Substitutions in an antibody Fv designed against a GntR-type protein

The starting design was an antibody Fv modelled against an HTH gntR-type domain-containing protein from Actinomycetes, with its heavy-chain loops lying across two target helices and the C-terminal tail. All structures and effects on binding were computed, not measured.

Target sequence: MEFNPTRPKWAQIAEDIRRRIESGEYPPNHLISEVKMEQEYNVARNTVRKVTAALRKDGLIVTTPGMGSFVAARET

Starting design: VH: QVQLVQSGAEVKKPGASVKVSCKASGYTSTKYQIHWVRQAPGQGLEWMGYIYRGSGYTKYNEKFKGKATMTSDTSASTAYMELSSLRSDDTAVYYCARSGVIAGAMKYWGQGTTVTVSS VL: DIVMTQSPSTLSASVGDRVTITCKASQSVKNLLAWYQQKPGKAPKLLISDKDKLASGVPSRFSGSGSGTEFTLTISSLQPDDFATYFCQQYSYSGYTFGQGTKLEIK

Predicted complex (target, then binder):
């Protein structure tokens, strides 16, 4: 992914993950791995933590202690 | 029961701005998408964008970038949409609506706010 | 942007008729399509989500079908309360586009 230098990297990554969730590329219960994000986007842990915090705050992912973070269910 | 209550009708002159509010009740979560939808007199429905009230994250229909600004009050259950540089063709009913946390159908709708722009 | 085109624009029908309204997308929206009913002076009301999921409290005479680029709303036996304007809407990632509407009038 190529970053726009005028915007924070974490915000651009969060937008990309939101897009994948909304499109169904990341379906409900899909594991959101911080390690995979660090590797895929080539960013530091702190950046990834900002991404997951924003996604969690809006309810796009749900974190279960000891199990990880997963894409939320679609409400129908 | 979920309810979206919008602010009252507005009459404005060209060049002015207007800020419409949408207060959510019947749930306390800030996690659901709040959409804004425009309907000009005798016309169809037009999606303007959405906001997450918690983070303030917004997504706009490109047509309305620069015209509409969506914000929220993080201490209240209220979303706002401001229209700038009003023109007569901005005359419409403006709805807020809630979909799910992730993209989905809009199950809950506000009553609508009529904005009239006349010289 | 995905363009949603409804047909017909206006439909005249009688109580008891079976009516069908069509919605075509300019590209695939998969199953991410809703139908709404709107009466004059009122907000839209959700009828169907995800192409064929009937919303709570909506009569079973309403049904949806289709996939990808072509969808239909069917009312199996028209009632007086069903005369209204109907909108389809896609909610795939590329926007939340509405069709232009179909006005269902009493004949």

Binder residues are marked HC (heavy chain) or LC (light chain) and numbered sequentially along each chain, not by an antibody scheme. In CDR-H1, HC Lys31 lay against target Asp58 and Gly59, and HC Tyr32 against target Glu75. In CDR-H2, HC Tyr50 hydrogen-bonded to target Glu22, HC Tyr52 and Ser55 engaged target Asp58, and HC Tyr57 rested on target Glu15 and Arg18. In CDR-H3, HC Val101 and Ile102 together covered target Ile21, Gly59, Leu60 and Arg74, while the backbone of HC Ala103 hydrogen-bonded to target Arg74. This design was the first template.

1. HC Tyr52Asn/Ile102Val shortened two side chains: a tyrosine against target Asp58 and an isoleucine against target Ile21, Leu60 and Arg74. Predicted affinity decreased. HC Asn52 hydrogen-bonded to the backbone of target Asp58, HC Val102 kept the old contacts and added target Ala72, and further hydrogen bonds appeared elsewhere. These gains may not have offset the smaller nonpolar surface, although neither substitution was tested alone.

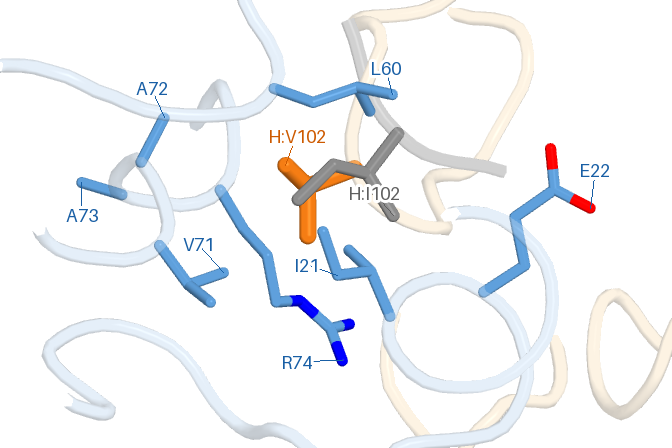
HC Ile102Val, with the old side chain in gray, the new one in orange and target residues, including Ile21, Leu60, Ala72 and Arg74, in blue. Dashes in these pictures mark polar contacts in a single prediction; a bond that most other predictions lack is treated as absent in the text.

2. HC Tyr57Asp/Ile102Arg put charges in place of the ring on target Glu15 and Arg18 and the isoleucine on target Ile21, Leu60 and Arg74. The mutant scored far below the template. It could not be placed reliably on the target, so its contacts were unknown. An acid near target Glu15 and a charge on a largely nonpolar patch were both plausible causes.

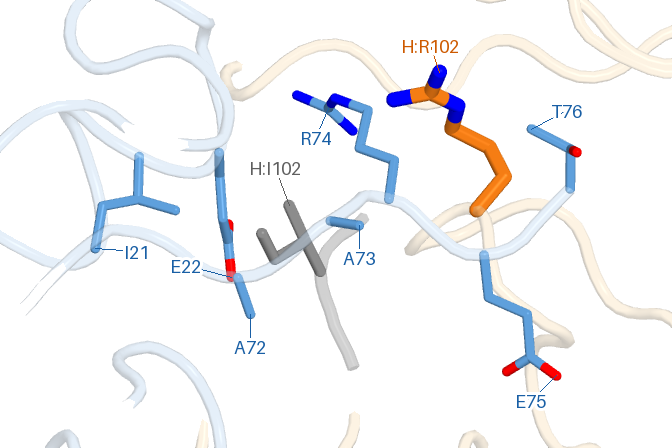
HC Ile102Arg overlaid on the template's pose, near target Ile21, Glu22 and Arg74.

3. In HC Thr30Glu/Tyr52Glu, glutamates replaced a threonine that grazed target Lys57 and the tyrosine on target Asp58. Predicted affinity fell sharply, and no dependable binding orientation emerged. Repulsion from target Asp58 may have contributed, but the two substitutions could not be separated.

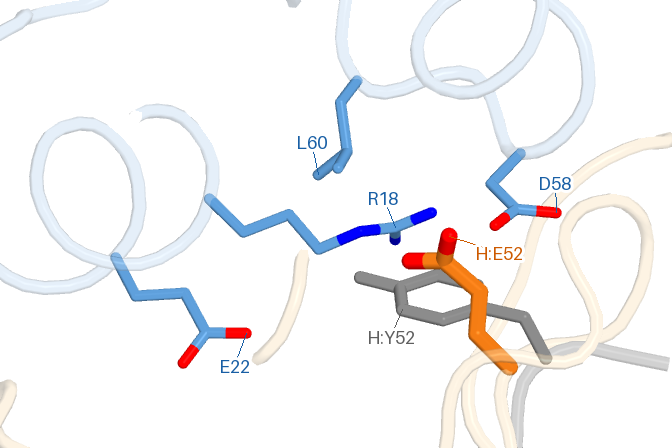
HC Tyr52Glu superimposed on the template's pose, with target Arg18, Glu22, Asp58 and Leu60.

4. LC Ser92Arg lengthened a CDR-L3 residue that had no consistent contact with the target. This mutant scored above the template and replaced it. LC Arg92 reached target Ser23, as did LC Leu32, while HC Tyr50 and Tyr52 gained packing against target Glu22 and Leu60, respectively. The long side chain probably spanned a gap that serine could not.

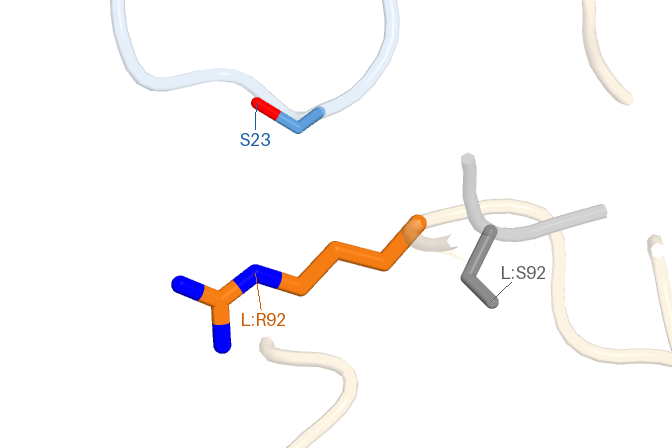
LC Ser92Arg beside target Ser23.

5. HC Lys31Arg exchanged one basic residue for another over target Asp58 and Gly59. Predicted affinity was essentially unchanged, and the template was kept. Arginine made the same contacts, although HC Tyr52 lost touch with target Leu60. Either long, positive side chain appeared to suit this position.

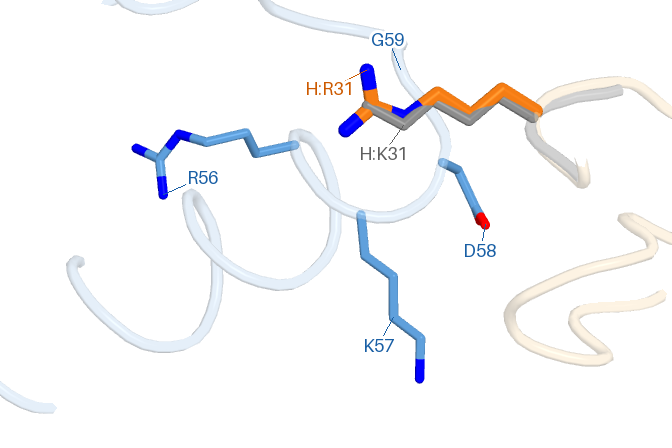
HC Lys31Arg along target Arg56, Lys57, Asp58 and Gly59.

6. HC Ile102Trp/Ala103Arg enlarged two CDR-H3 residues. The isoleucine had touched target Ile21, Glu22, Leu60 and Arg74; the alanine had touched target Glu22 and bonded through its backbone to target Arg74. The mutant scored below the template. Those contacts persisted, with the tryptophan adding target Pro28 and the arginine bonding to the backbone of target Glu22. LC Asp50 gained a salt bridge to target Arg74, but target Glu22 lost its salt bridge with HC Lys59 and its packing with HC Tyr50, and LC Leu32 left target Ser23. The added bulk probably disturbed these neighbours.

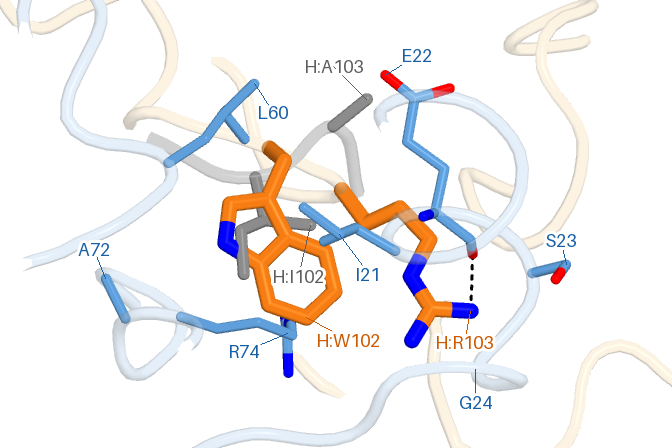
HC Ile102Trp/Ala103Arg among target Ile21, Glu22, Ser23, Leu60 and Arg74.

7. HC Tyr57Ser removed the ring that lay across target Glu15 and Arg18. A large decrease in predicted affinity followed. Serine only brushed target Arg18 and Asp58, and new packing of HC Tyr52 on target Arg18 did not compensate. The ring had likely supplied a broad surface for the two long target side chains.

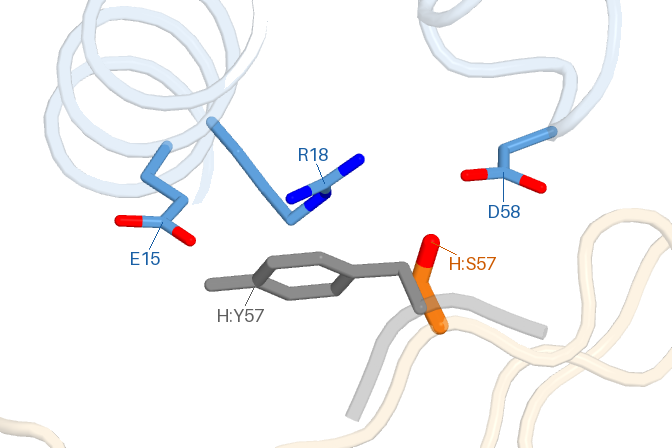
HC Tyr57Ser with target Glu15, Arg18 and Asp58.

8. HC Tyr57Asn placed a small amide at the same site over target Glu15 and Arg18. It scored far below the template. Asparagine hydrogen-bonded to target Asp58 instead, HC Tyr52 traded target Leu60 for Arg18, and HC Lys31 lost its contacts with target Asp58 and Gly59. A hydrogen bond was apparently a poor replacement for aromatic packing.

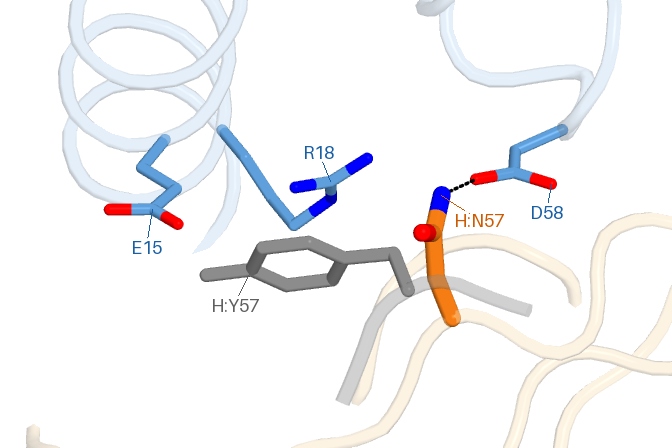
HC Tyr57Asn near target Glu15, Arg18 and Asp58.

9. HC Tyr57Arg substituted a long, positive side chain for the ring on target Glu15 and Arg18. Predicted affinity decreased. The arginine formed a salt bridge with target Asp58 and lay against target Arg18, bringing like charges together. The backbone bond from HC Ser55 to target Asp58 was lost, as was the contact of LC Leu32 with target Arg74. Partial packing and the salt bridge may explain why arginine cost less than serine or asparagine.

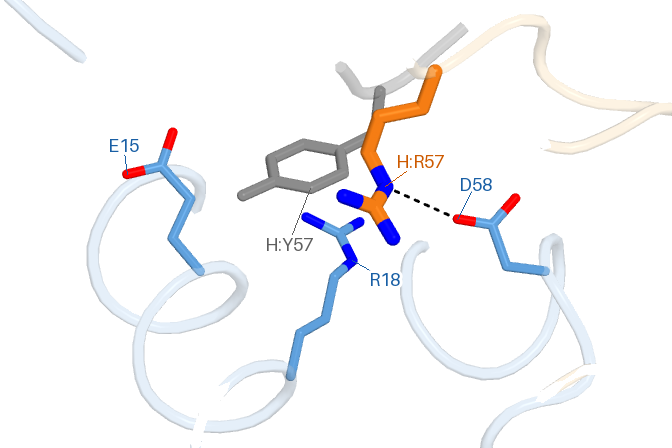
HC Tyr57Arg alongside target Glu15, Arg18 and Asp58.

10. HC Gly54Ser added a small hydroxyl side chain where glycine had made only glancing contact with target Lys57 and Asp58. Predicted affinity increased, and the mutant became the template. HC Ser54 hydrogen-bonded to target Asp58 and HC Ser55 settled against target Lys57, while HC Lys31 lost target Gly59. The gain likely came from giving the aspartate another donor with little added bulk.

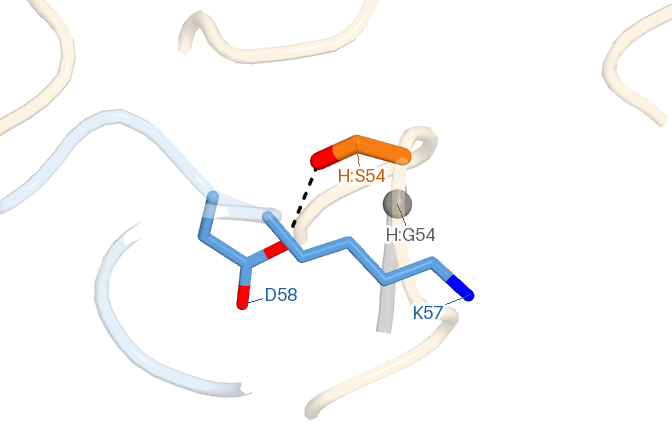
HC Gly54Ser next to target Lys57 and Asp58.

11. HC Ala103Leu enlarged the residue that touched target Glu22 and bonded through its backbone to target Arg74. The mutant scored below the template. Leucine kept the first contact but lost the bond. Although HC Lys31 and Ile102 gained packing, contacts disappeared between HC Lys107 and target Thr76, LC Arg92 and target Ser23, and LC Tyr96 and target Glu22. The site seemed too tight to accept leucine without rearranging.

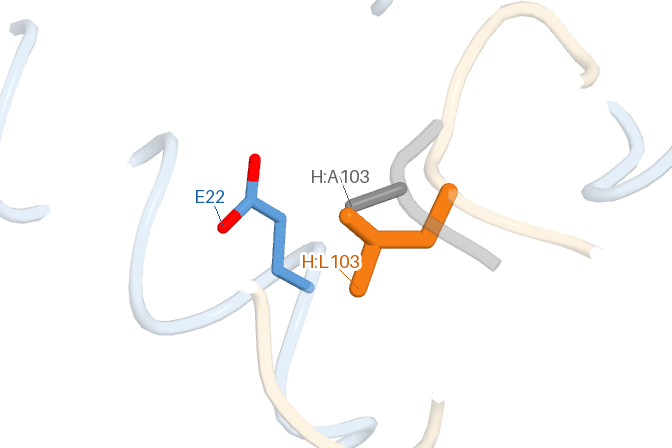
HC Ala103Leu beside target Glu22.

12. HC Ser54Gln/LC Arg92Ser lengthened the serine bonded to target Asp58 and reverted the arginine lying on target Ser23. Predicted affinity dropped steeply. The glutamine rested on target Lys57 without the old bond, and LC Ser92 made no lasting contact. Target Glu22 lost its interactions with HC Lys59, HC Ile102 and LC Tyr96, although bonds to the target backbone formed elsewhere. Each substitution removed an earlier gain, so both probably contributed.

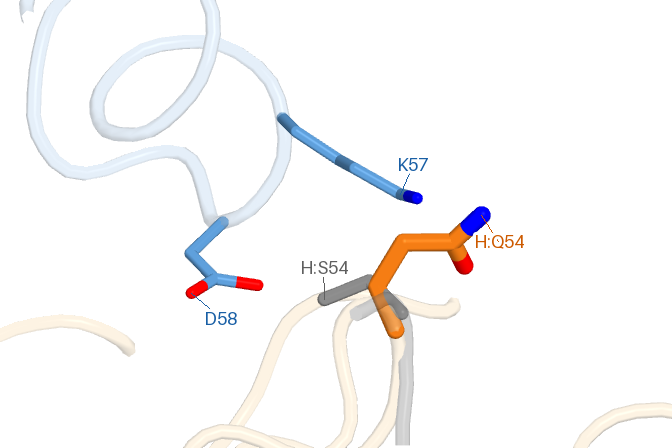
HC Ser54Gln with target Lys57 and Asp58.

13. HC Tyr57Glu introduced an acid in place of the ring on target Glu15 and Arg18. This mutant scored far below the template. The glutamate lost that packing and sat near the like charge of target Glu15, which probably compounded the loss of the ring. A new salt bridge between HC Arg98 and target Glu75 did not make up for it.

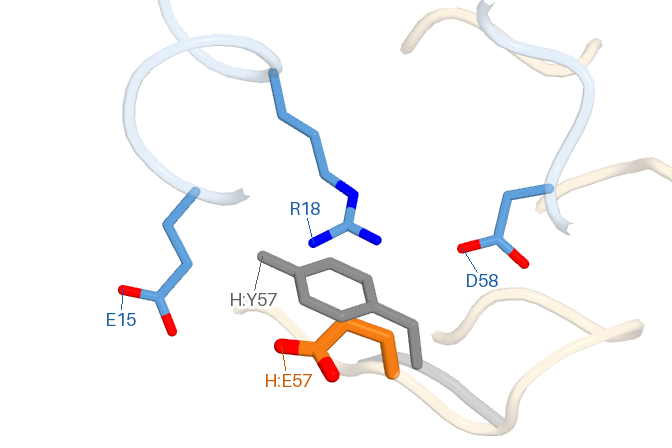
HC Tyr57Glu near target Glu15, Arg18 and Asp58.

14. HC Tyr32Arg replaced a tyrosine that hydrogen-bonded to target Glu75 in the template. The mutant scored about level with the template and was not carried forward. Despite its complementary charge, arginine only skimmed target Glu75 and Thr76. A new bond from HC Gln33 to target Glu22 and packing of HC Val101 on target Leu60 may have balanced the lost bond.

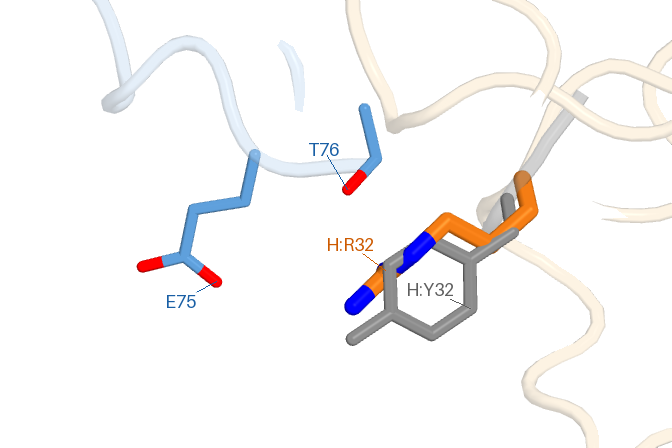
HC Tyr32Arg beside target Glu75 and Thr76.

15. LC Arg92Asn shortened the side chain resting on target Ser23. Predicted affinity decreased. Asparagine scarcely reached that serine, and HC Lys59 lost its salt bridge with target Glu22, although HC Gln33 bonded to that glutamate and LC Tyr93 met target Arg19 and Glu22. As with serine at this position, insufficient reach was a likely cause.

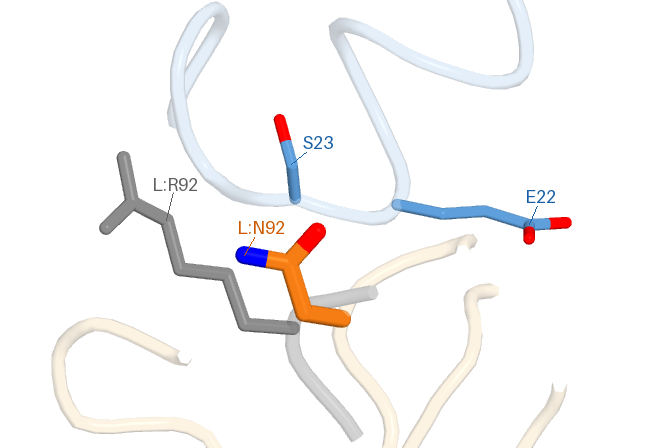
LC Arg92Asn with target Glu22 and Ser23.

16. HC Tyr32Arg/LC Gly95Pro changed the tyrosine bonded to target Glu75 together with a CDR-L3 glycine that had no stable target contact. The pair scored above the template, and both substitutions were carried forward. HC Arg32 now formed a salt bridge with target Glu75, HC Val101 met target Leu60, and LC Tyr93 met target Ser23. LC Pro95 itself stayed off the target and may have stiffened its loop. Because HC Tyr32Arg alone had been neutral, the proline appeared necessary for the gain, but whether it was sufficient was not tested.

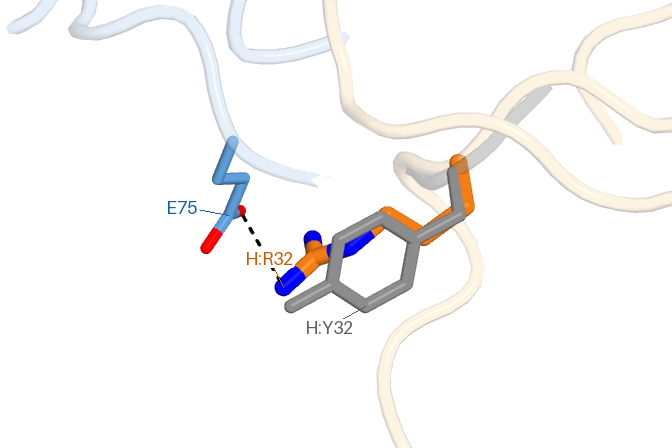
HC Tyr32Arg next to target Glu75.

17. HC Ala103Lys put a long, basic side chain where alanine touched target Glu22 and made a backbone bond to target Arg74. Predicted affinity decreased. Lysine made only marginal contact with target Arg74, Glu75 and Thr76, and HC Ile102, HC Lys107 and LC Leu32 each lost packing. Like the earlier enlargements here, it probably crowded the surrounding interface.

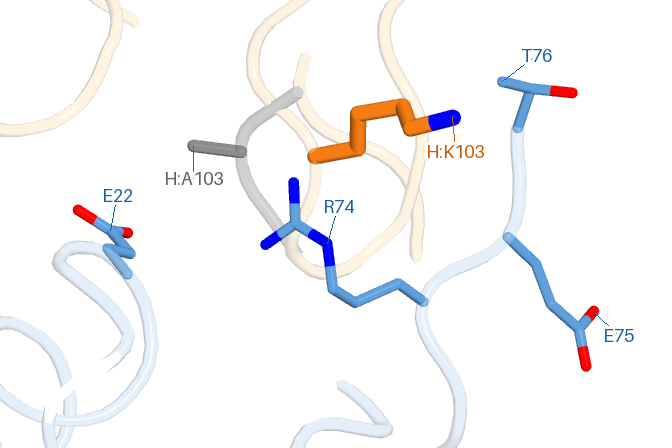
HC Ala103Lys among target Glu22, Arg74, Glu75 and Thr76.

18. HC Lys31Arg was made again on the current template, where the lysine lay against target Lys57 and Asp58. Predicted affinity held about steady, and lysine was retained. Arginine stayed on target Asp58 and hydrogen-bonded to the backbone of target Lys57, again suggesting that the two basic residues were interchangeable here.

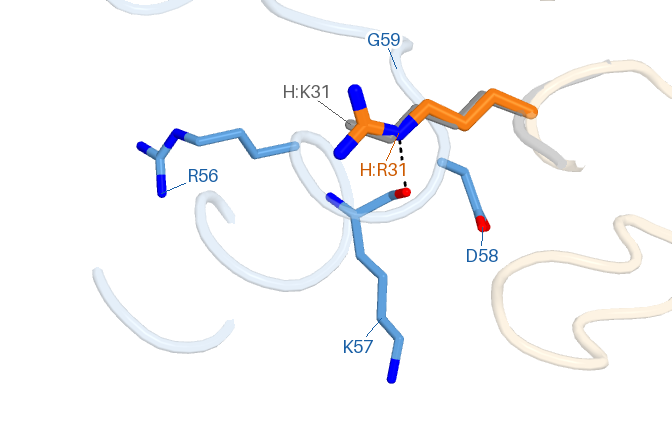
HC Lys31Arg near target Arg56, Lys57, Asp58 and Gly59.

The best design overall was mutant 16, which carried HC Tyr32Arg/Gly54Ser and LC Ser92Arg/Gly95Pro relative to the start. It scored far above the starting design, and its interface was predicted with confidence.

Final design: VH: QVQLVQSGAEVKKPGASVKVSCKASGYTSTKRQIHWVRQAPGQGLEWMGYIYRSSGYTKYNEKFKGKATMTSDTSASTAYMELSSLRSDDTAVYYCARSGVIAGAMKYWGQGTTVTVSS VL: DIVMTQSPSTLSASVGDRVTITCKASQSVKNLLAWYQQKPGKAPKLLISDKDKLASGVPSRFSGSGSGTEFTLTISSLQPDDFATYFCQQYRYSPYTFGQGTKLEIK

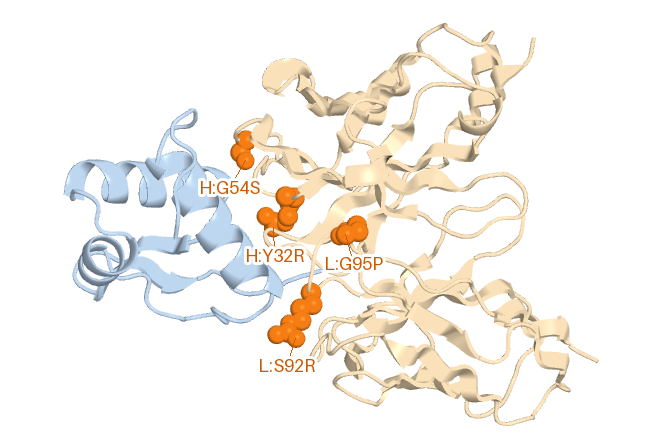
The whole final complex, with the target in pale blue, the binder in pale orange and the side chains that differ from the start as orange spheres.

Taken together, the predictions favored a binder that surrounded the target's acidic residues with hydrogen-bond donors and positive charges. Target Asp58 was held by small hydroxyl side chains at HC 54 and 55, flanked by HC Tyr52 and either lysine or arginine at HC 31. Target Glu22 was met by HC Tyr50, HC Lys59 and LC Tyr96. Target Glu75 paired with HC Arg32, a substitution that accompanied a gain only alongside LC Pro95. For packing, the predictions favored tyrosine at HC 57 over target Glu15 and Arg18, aliphatic residues at HC 101 and 102 near target Leu60 and Ile21, and a long arginine at LC 92 reaching target Ser23. At HC 103 they favored a small alanine, with its backbone bonded to target Arg74.

The changes to avoid were replacing the HC Tyr57 ring, enlarging HC Ala103 and shortening LC Arg92. Every mutant that put an acid into CDR-H2 also scored far below its template, although each lost a tyrosine in doing so. New contacts seldom raised predicted affinity when they came at the cost of existing packing or of the network around target Glu22.